Target, the tail terminator from Korravirus: MTMEIIITADSEDLLLNQVQFDLRTKFNRPGIKVSTAVPNPRPSEFVLLRRVGGGMRDLVTDEPLILVEAWSSTETKAARLANEVRGLLHWYTDIDGYSILGCDEISGPVNLPDGLSAQVRYTATYAVAIRSGETVTPTEGAIQ

Starting design, a 64-residue minibinder: MRRRRDRRLRYAIQAFLYELYQAAEDGVDTEEAFRVLARGYPALSRRDKELAMEAFRRYLRRRQ

Predicted complex (target, then binder):
Amino acid sequence: MTMEIIITADSEDLLLNQVQFDLRTKFNRPGIKVSTAVPNPRPSEFVLLRRVGGGMRDLVTDEPLILVEAWSSTETKAARLANEVRGLLHWYTDIDGYSILGCDEISGPVNLPDGLSAQVRYTATYAVAIRSGETVTPTEGAIQ
Amino acid sequence: MRRRRDRRLRYAIQAFLYELYQAAEDGVDTEEAFRVLARGYPALSRRDKELAMEAFRRYLRRRQ
């Protein structure tokens, strides 16, 4: 049998880019940023999306644990933004050819303002099952 | 056979602890962070939440 190495998706990059695109185009939020860190200068409204854990569900499925923070100027606006991301993550079945097998809501959005800036923020966490789409067969010369 | 409940529980504990740590880094009062975040983790029993918080408080004291 072949000696295949399975390369799992870069889940942060995959989800971040798709969520940013969909917020801009499906929810009419032109210019909204989705990032892995608080942008500098900090916008009045943005989404932070980060992998904070998770592991392989099976040999071909990664299940990253994704933290989502929705930052905005008012609690109503932050809650709405959090729910839009929530809806998107449960809606995806395919991103860039990677199958999205499901989204388990580990913690739904809760209001937890940033303590340093007092900026309004809702946080949530999700486990997103992503099927691997890449394998690598080592070359004979490299293995010897 | 895979135990989906056990995996979901482990993820909830990991996420809860991570968020408590992040809240402390963000300058949120630790007891307030616990009260708010605990509402978001229905898969965690109250006992599991309190045990996680006890461990986290011990960690914070050692850093002082």

The site is a face of the target's beta strands and adjoining loops, with nonpolar residues such as Leu65, Ile106 and Leu112 among charged ones such as Glu63, Asp104 and Arg121. The binder's first helix lies along it, while the second helix and following loop reach the target around Ile106 and Leu112. All structures and effects described here come from computation, not measurement.

Each candidate adds mutations to the template, the best design so far. Mutations are always in the binder, and target residues are identified as such.

## Candidate 1

This candidate has leucine in place of Arg8, leucine in place of Glu19 and glutamate in place of Asp26. On the target, Arg8 forms a salt bridge with Asp104, Glu19 hydrogen-bonds to Thr123, and Asp26 pairs with Arg121.

Predicted binding is essentially unchanged, and the starting design remains the template. The leucines trade polar bonds for packing, and Glu26 keeps the salt bridge, so gains and losses may cancel.

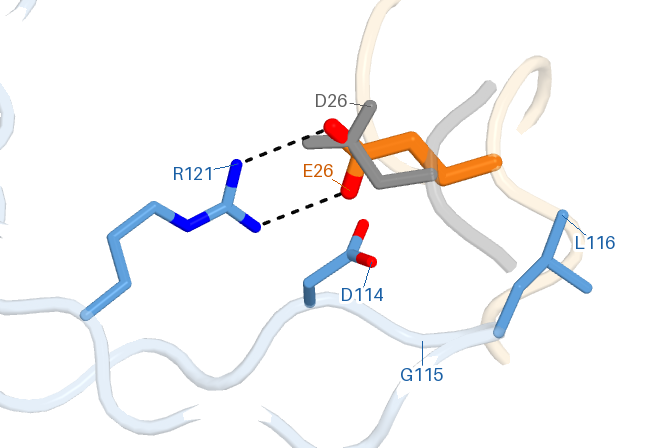
Glutamate (orange) in place of Asp26 (gray), with target residues Asp114, Gly115, Leu116 and Arg121 in blue. Only one of the repeated predictions is pictured each time, with dashes for its possible hydrogen bonds; a bond that most other predictions lack is treated as absent in the text.

## Candidate 2

Leucine in place of Arg8, the partner of target Asp104, now comes with leucine in place of Ala43, a loop residue with no consistent contact.

Computed binding goes up, and both mutations enter the template. Leu8 rests against target Asp104, Leu43 grazes target Ile106, and binder Gly40 gains a backbone hydrogen bond to target Gly108. Extra nonpolar cover may help here, although neither leucine is tested alone.

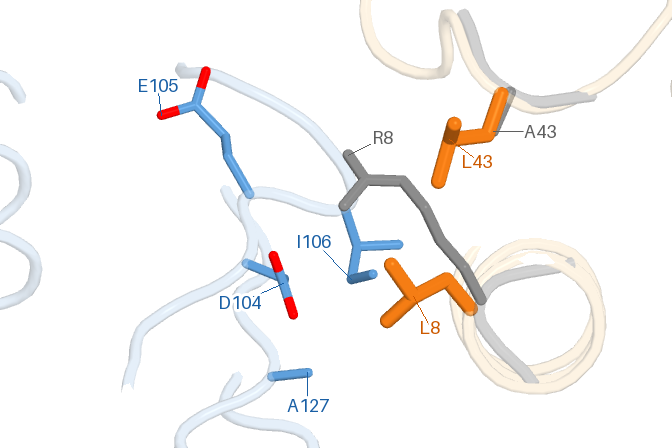
Leucines in place of Arg8 and Ala43, near target Asp104 and Ile106.

## Candidate 3

The mutations are lysine in place of Arg4, which pairs with target Asp104, and lysine in place of Tyr18, which hydrogen-bonds to target Arg50 and lies against target Val52.

The candidate is expected to be a much weaker binder and is dropped. It has no reliable modelled position on the target. Lys18 would bring positive charge close to Arg50, a plausible cause, though Lys4 may contribute.

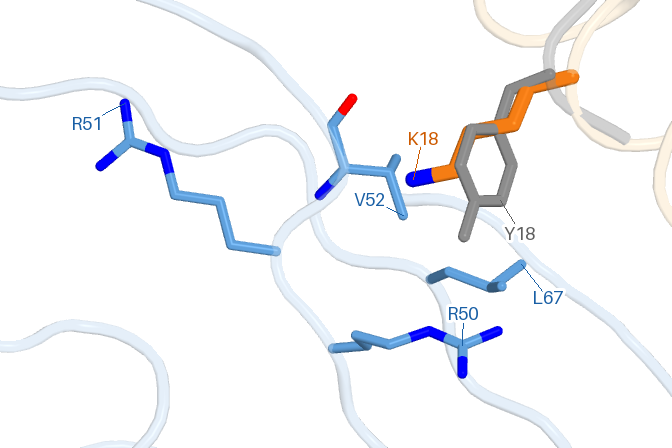
Lysine in place of Tyr18, overlaid on the template's pose near target Arg50, Val52 and Leu67.

## Candidate 4

Here the binder has histidine in place of Arg7 and leucine in place of Gly40. Arg7 forms a salt bridge with target Glu63, and the Gly40 backbone bonds to target Ser107 and Gly108.

Predicted binding is sharply reduced, so the template stands. The complex cannot be modelled with confidence. Histidine probably weakens the salt bridge, and leucine may crowd the close backbone approach.

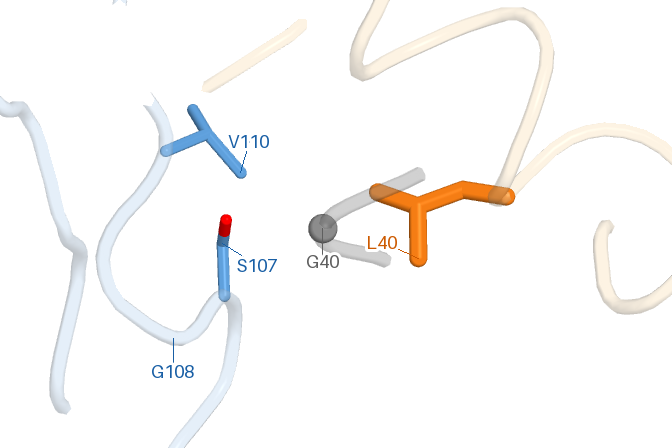
Leucine in place of Gly40, overlaid on the template's pose beside target Ser107, Gly108 and Val110.

## Candidate 5

This candidate carries lysine in place of Glu25, serine in place of Asp26 and aspartate in place of Leu37. The original residues respectively brush Leu116, pair with Arg121 and lie against Leu112 of the target.

Computed binding falls steeply, and none is kept. No dependable pose emerges. Serine cannot form the salt bridge, and aspartate puts charge on a nonpolar patch; either could be responsible.

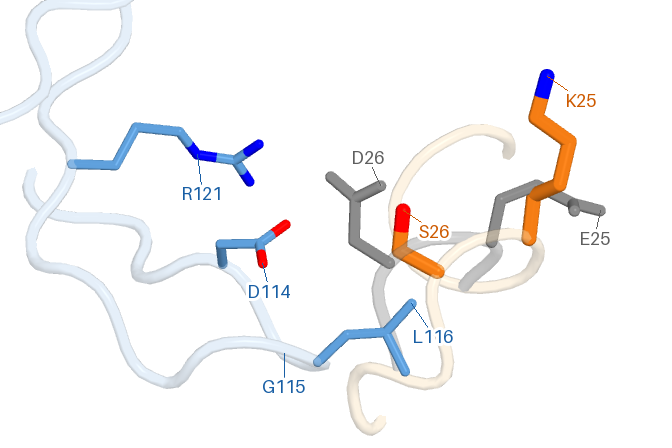
Serine in place of Asp26 and lysine in place of Glu25, near target Asp114, Leu116 and Arg121.

## Candidate 6

The changes are glutamate in place of Arg7, isoleucine in place of Leu8 and isoleucine in place of Gln22. On the target, Arg7 pairs with Glu63, Leu8 touches Asp104, and Gln22 just reaches Arg50.

A weaker binder is expected, and the template is retained. Ile8 adds packing on target Ile106, while Ile22 makes only glancing contacts. Glu7 faces the like-charged Glu63, a likely penalty even though binder Arg4 takes over the salt bridge.

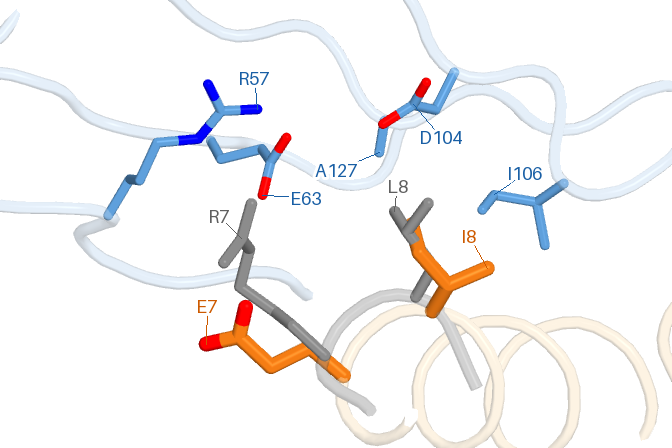
Isoleucine in place of Leu8 and glutamate in place of Arg7, near target Arg57, Glu63, Asp104 and Ile106.

## Candidate 7

Glutamate in place of Asp26, the partner of target Arg121, is combined with leucine in place of Val28, which only skims the target loop around Leu112.

Predicted binding is improved, and this becomes the template. Glu26 keeps the salt bridge but loses the backbone bonds to target Gly115 and Leu116. The longer Leu28 settles against Leu112, a plausible source of the gain, although the mutations are not separated.

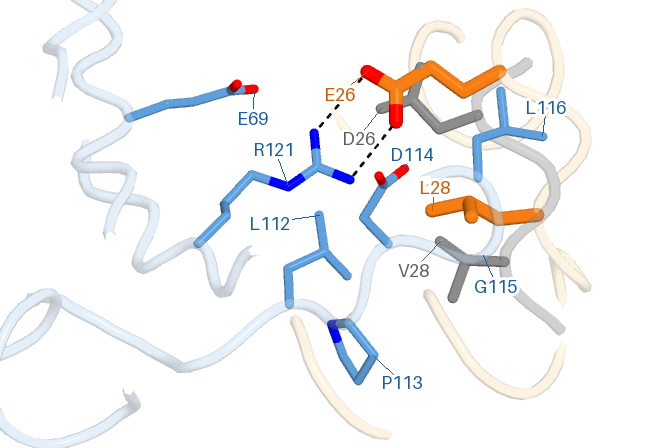
Glutamate in place of Asp26 and leucine in place of Val28, near target Leu112, Asp114 and Arg121.

## Candidate 8

This candidate has isoleucine in place of Val36, phenylalanine in place of Tyr41 and glutamate in place of Tyr59. Val36 contacts target Leu112, Tyr41 covers target Ile106 and Ser107, and Tyr59, in the third helix, has no lasting contact.

It is expected to be a stronger binder, and all three mutations are carried forward. Ile36 and Phe41 keep the same partners, so the tyrosine hydroxyl appears dispensable. Small packing gains elsewhere do not clearly explain the result.

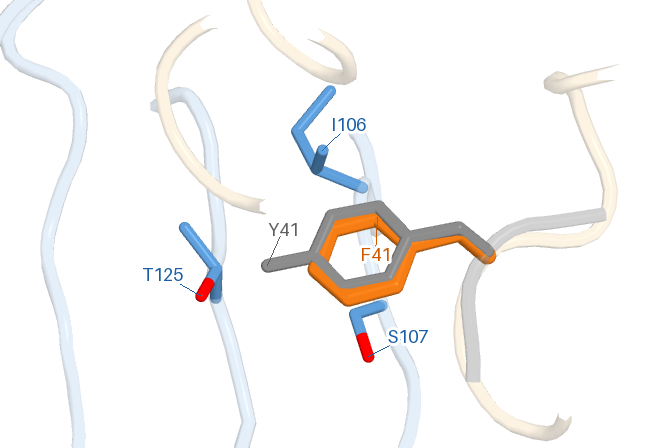
Phenylalanine in place of Tyr41, beside target Ile106, Ser107 and Thr125.

## Candidate 9

The mutations are histidine in place of Tyr18, valine in place of Ile36 (a reversion) and leucine in place of Arg63. Tyr18 lies on target Val52 and Leu67, Ile36 touches target Leu112, and binder Arg63 has no regular partner.

Computed binding rises, making this the new template. His18 stays on Val52 and hydrogen-bonds to target Arg50, while the backbone bond to target Ser107 shifts from binder Gly40 to Phe41. A compact polar ring may suit this mixed surface, but the credit cannot be assigned to it alone.

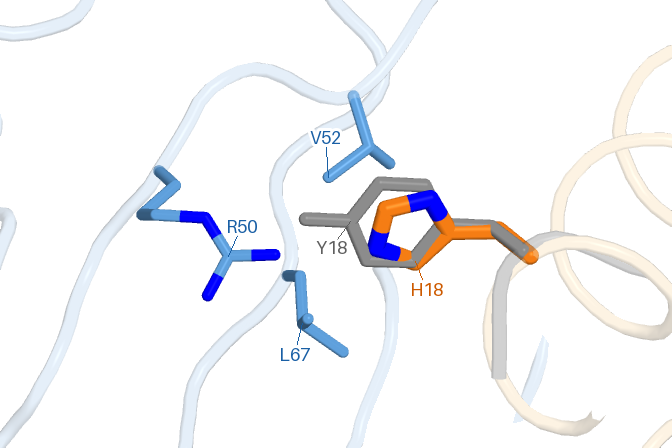
Histidine in place of Tyr18, with target Arg50, Val52 and Leu67.

## Candidate 10

Alanine in place of Phe16 accompanies methionine in place of Ala24. Neither original residue makes steady contact with the target.

Predicted binding is greatly reduced, and both are discarded. The new residues also stay clear of the target, yet binder Glu19 loses its hold on target Thr123. The effect is probably indirect, perhaps through disturbed packing within the binder.

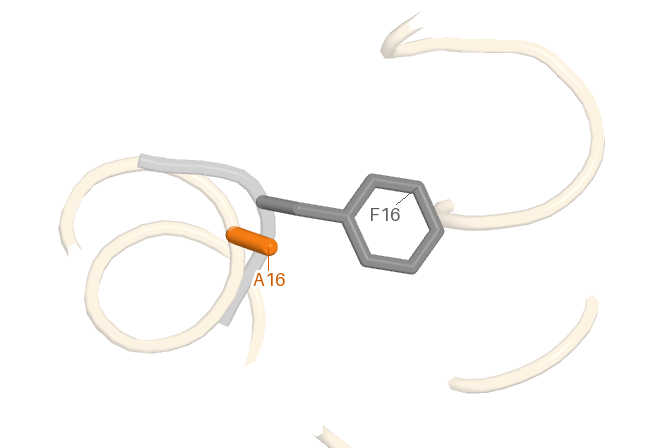
Alanine in place of Phe16, with no target residue close enough to be drawn.

## Candidate 11

This candidate has valine in place of Ala15, alanine in place of Glu26 and valine in place of Gly40. On the target, Ala15 sits against Thr125, Glu26 pairs with Arg121, and Gly40 lightly touches Ser107 and Val110.

A far weaker binder is predicted, leaving the template as it is. Its placement on the target is uncertain. Alanine removes the salt bridge, and either valine may be too bulky for its position.

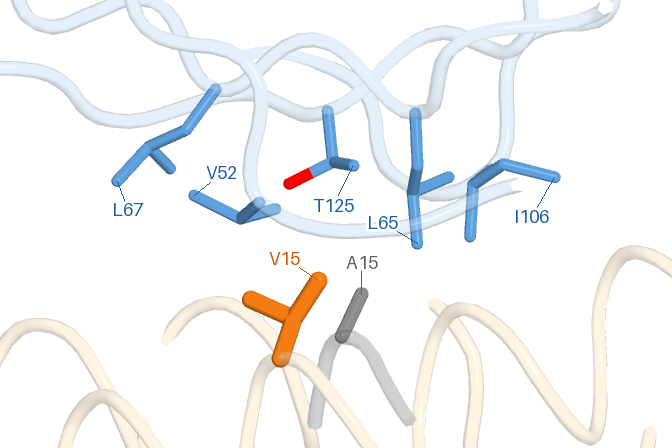
Valine in place of Ala15, overlaid on the template's pose near target Leu65, Leu67 and Thr125.

## Candidate 12

The binder receives isoleucine in place of Val36, glutamine in place of Leu37 and threonine in place of Ser45. Val36 rests on target Leu112, Leu37 grazes target Val110, Leu112 and Thr123, and Ser45 has no stable contact.

Computed binding goes down a long way, and the candidate is set aside. Ile36 and Gln37 make similar contacts, but binder Leu28 loses its packing on Leu112, and His18 its bond to target Arg50. Polar glutamine may unsettle the nonpolar cluster around Leu112.

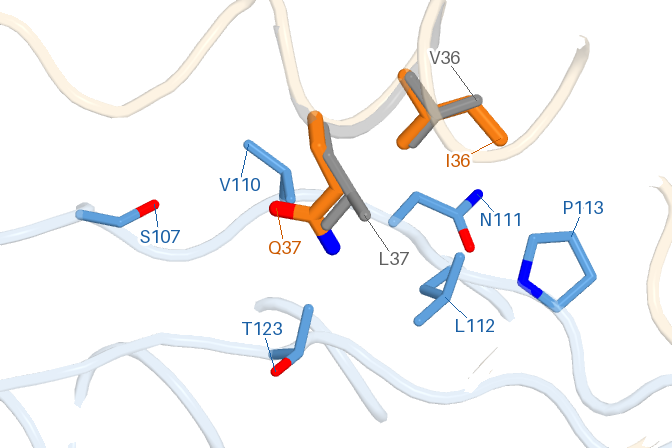
Isoleucine in place of Val36 and glutamine in place of Leu37, near target Val110, Leu112 and Thr123.

## Candidate 13

Glutamine in place of Leu37, near target Leu112, is now paired with leucine in place of Tyr11. The tyrosine spans target Gly54, Glu63, Leu65 and Ala127 and hydrogen-bonds to Glu63.

Predicted binding is much reduced, and neither is adopted. Leu11 reaches only Glu63 and Leu65 and cannot supply the hydrogen bond. Binder Leu28 again loses its packing on Leu112, so both mutations may contribute.

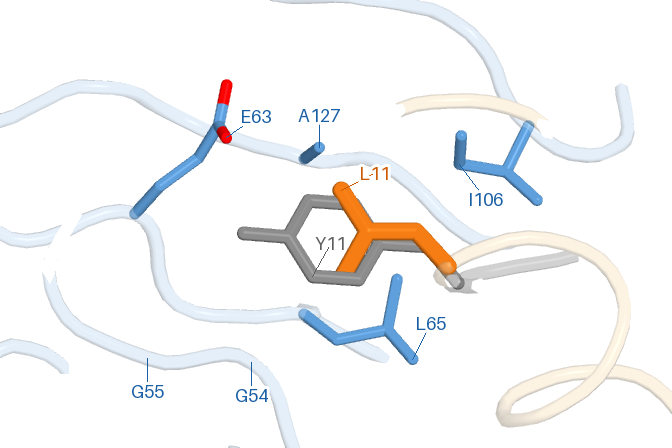
Leucine in place of Tyr11, near target Gly54, Glu63, Leu65 and Ala127.

## Candidate 14

Isoleucine in place of Val36 and glutamine in place of Leu37, both beside target Leu112, return with lysine in place of Leu60, which has no steady target contact.

The candidate is expected to be a weaker binder, so the template stays. Binder Leu28 loses its packing on Leu112, and Glu19 its packing on target Thr123. Candidates 12 and 13 share these losses, suggesting that Leu37 supports neighboring contacts despite its own light touch.

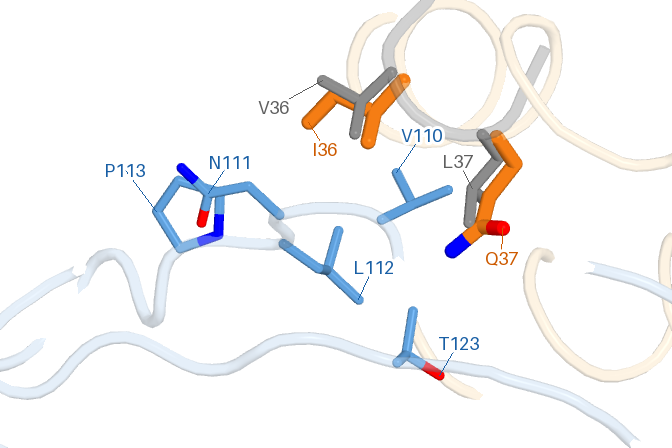
Isoleucine in place of Val36 and glutamine in place of Leu37, beside target Val110, Leu112 and Pro113.

## Candidate 15

The mutations are aspartate in place of Tyr11, which bonds to target Glu63 and covers the surrounding surface, and arginine in place of Ala33, which brushes target Leu112.

Computed binding drops heavily, and both are rejected. No convincing complex is obtained. Aspartate would lose the ring's packing and repel Glu63, while arginine may crowd the Leu112 patch.

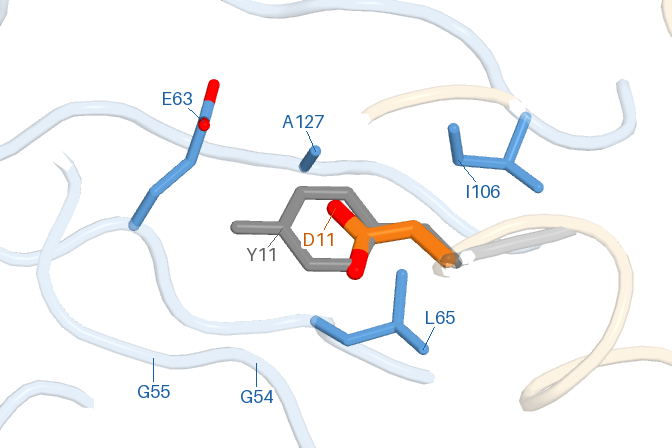
Aspartate in place of Tyr11, near target Gly54, Glu63, Leu65 and Ala127.

## Candidate 16

This candidate has aspartate in place of Gln22 and phenylalanine in place of Arg39. Gln22 now hydrogen-bonds to target Arg50 and Glu69, whereas Arg39 has no consistent partner.

Predicted binding is far lower, and the template is kept. The binder cannot be placed reliably. The shorter, negative aspartate may fail to bridge these partners and repel Glu69, though an effect of Phe39 is not excluded.

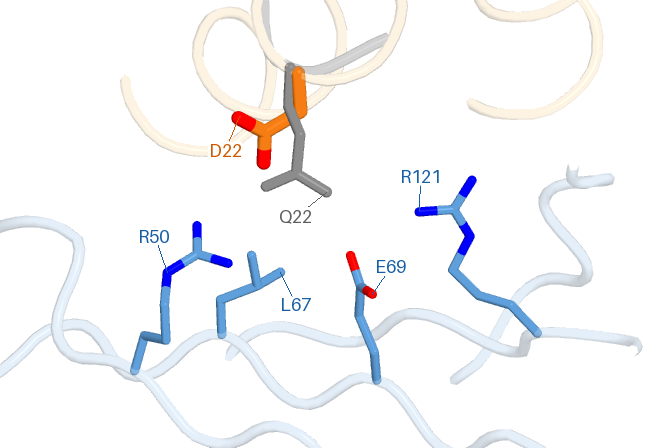
Aspartate in place of Gln22, overlaid on the template's pose near target Arg50, Glu69 and Arg121.

## Candidate 17

The changes are lysine in place of Leu8, glutamate in place of Ala12 and arginine in place of Gln22. On the target, Leu8 touches Asp104, Ala12 skims Ile106, and Gln22 links Arg50 and Glu69.

A much weaker binder is expected, and none is retained. The modelled pose is unreliable. Glu12 would put charge beside nonpolar Ile106, and Arg22 could repel Arg50, but the individual effects are unresolved.

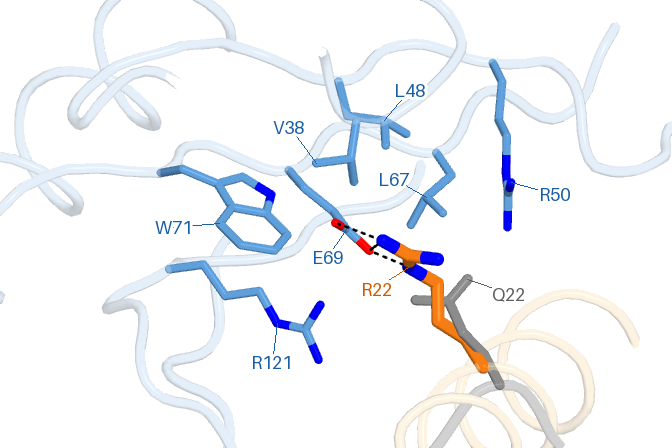
Arginine in place of Gln22, near target Arg50, Glu69 and Arg121.

## Final design and target preferences

Candidate 9 is the best design, with a confidently modelled interface and predicted binding far above that of the start. It carries Leu8, His18, Glu26, Leu28, Phe41, Leu43, Glu59 and Leu63.

Final sequence: MRRRRDRLLRYAIQAFLHELYQAAEEGLDTEEAFRVLARGFPLLSRRDKELAMEAFRRELRRLQ

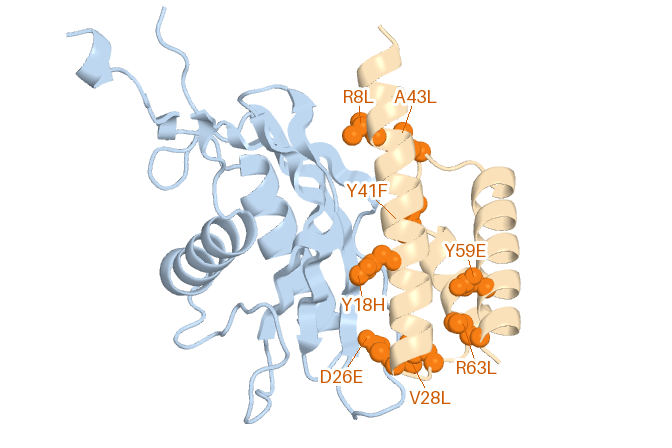
The final complex, with the target in pale blue, the binder in pale orange and side chains that differ from the start as orange spheres.

Because mutations come in groups, the preferences at single positions are inferences. Along the first helix, the predictions favor arginines at 4 and 7 for target Asp104 and Glu63, and a tyrosine at 11 that both covers target Leu65 and bonds to Glu63. They also favor small residues at 12 and 15, a polar ring at 18 beside target Arg50, and Glu19 bonding to target Thr123. Neutral Gln22 suits the oppositely charged Arg50 and Glu69 of the target, and an acid at 26 suits its Arg121.

Elsewhere, the predictions favor nonpolar cover: Leu28, valine or isoleucine at 36, and Leu37 around target Leu112, with an aromatic ring at 41 over target Ile106. They disfavor acids at 7 and 11, lysine at 18, charge at 22, polar residues at 37 and bulk in place of Gly40. Phe16 and Ala24 also appear best left alone, although neither makes steady contact with the target.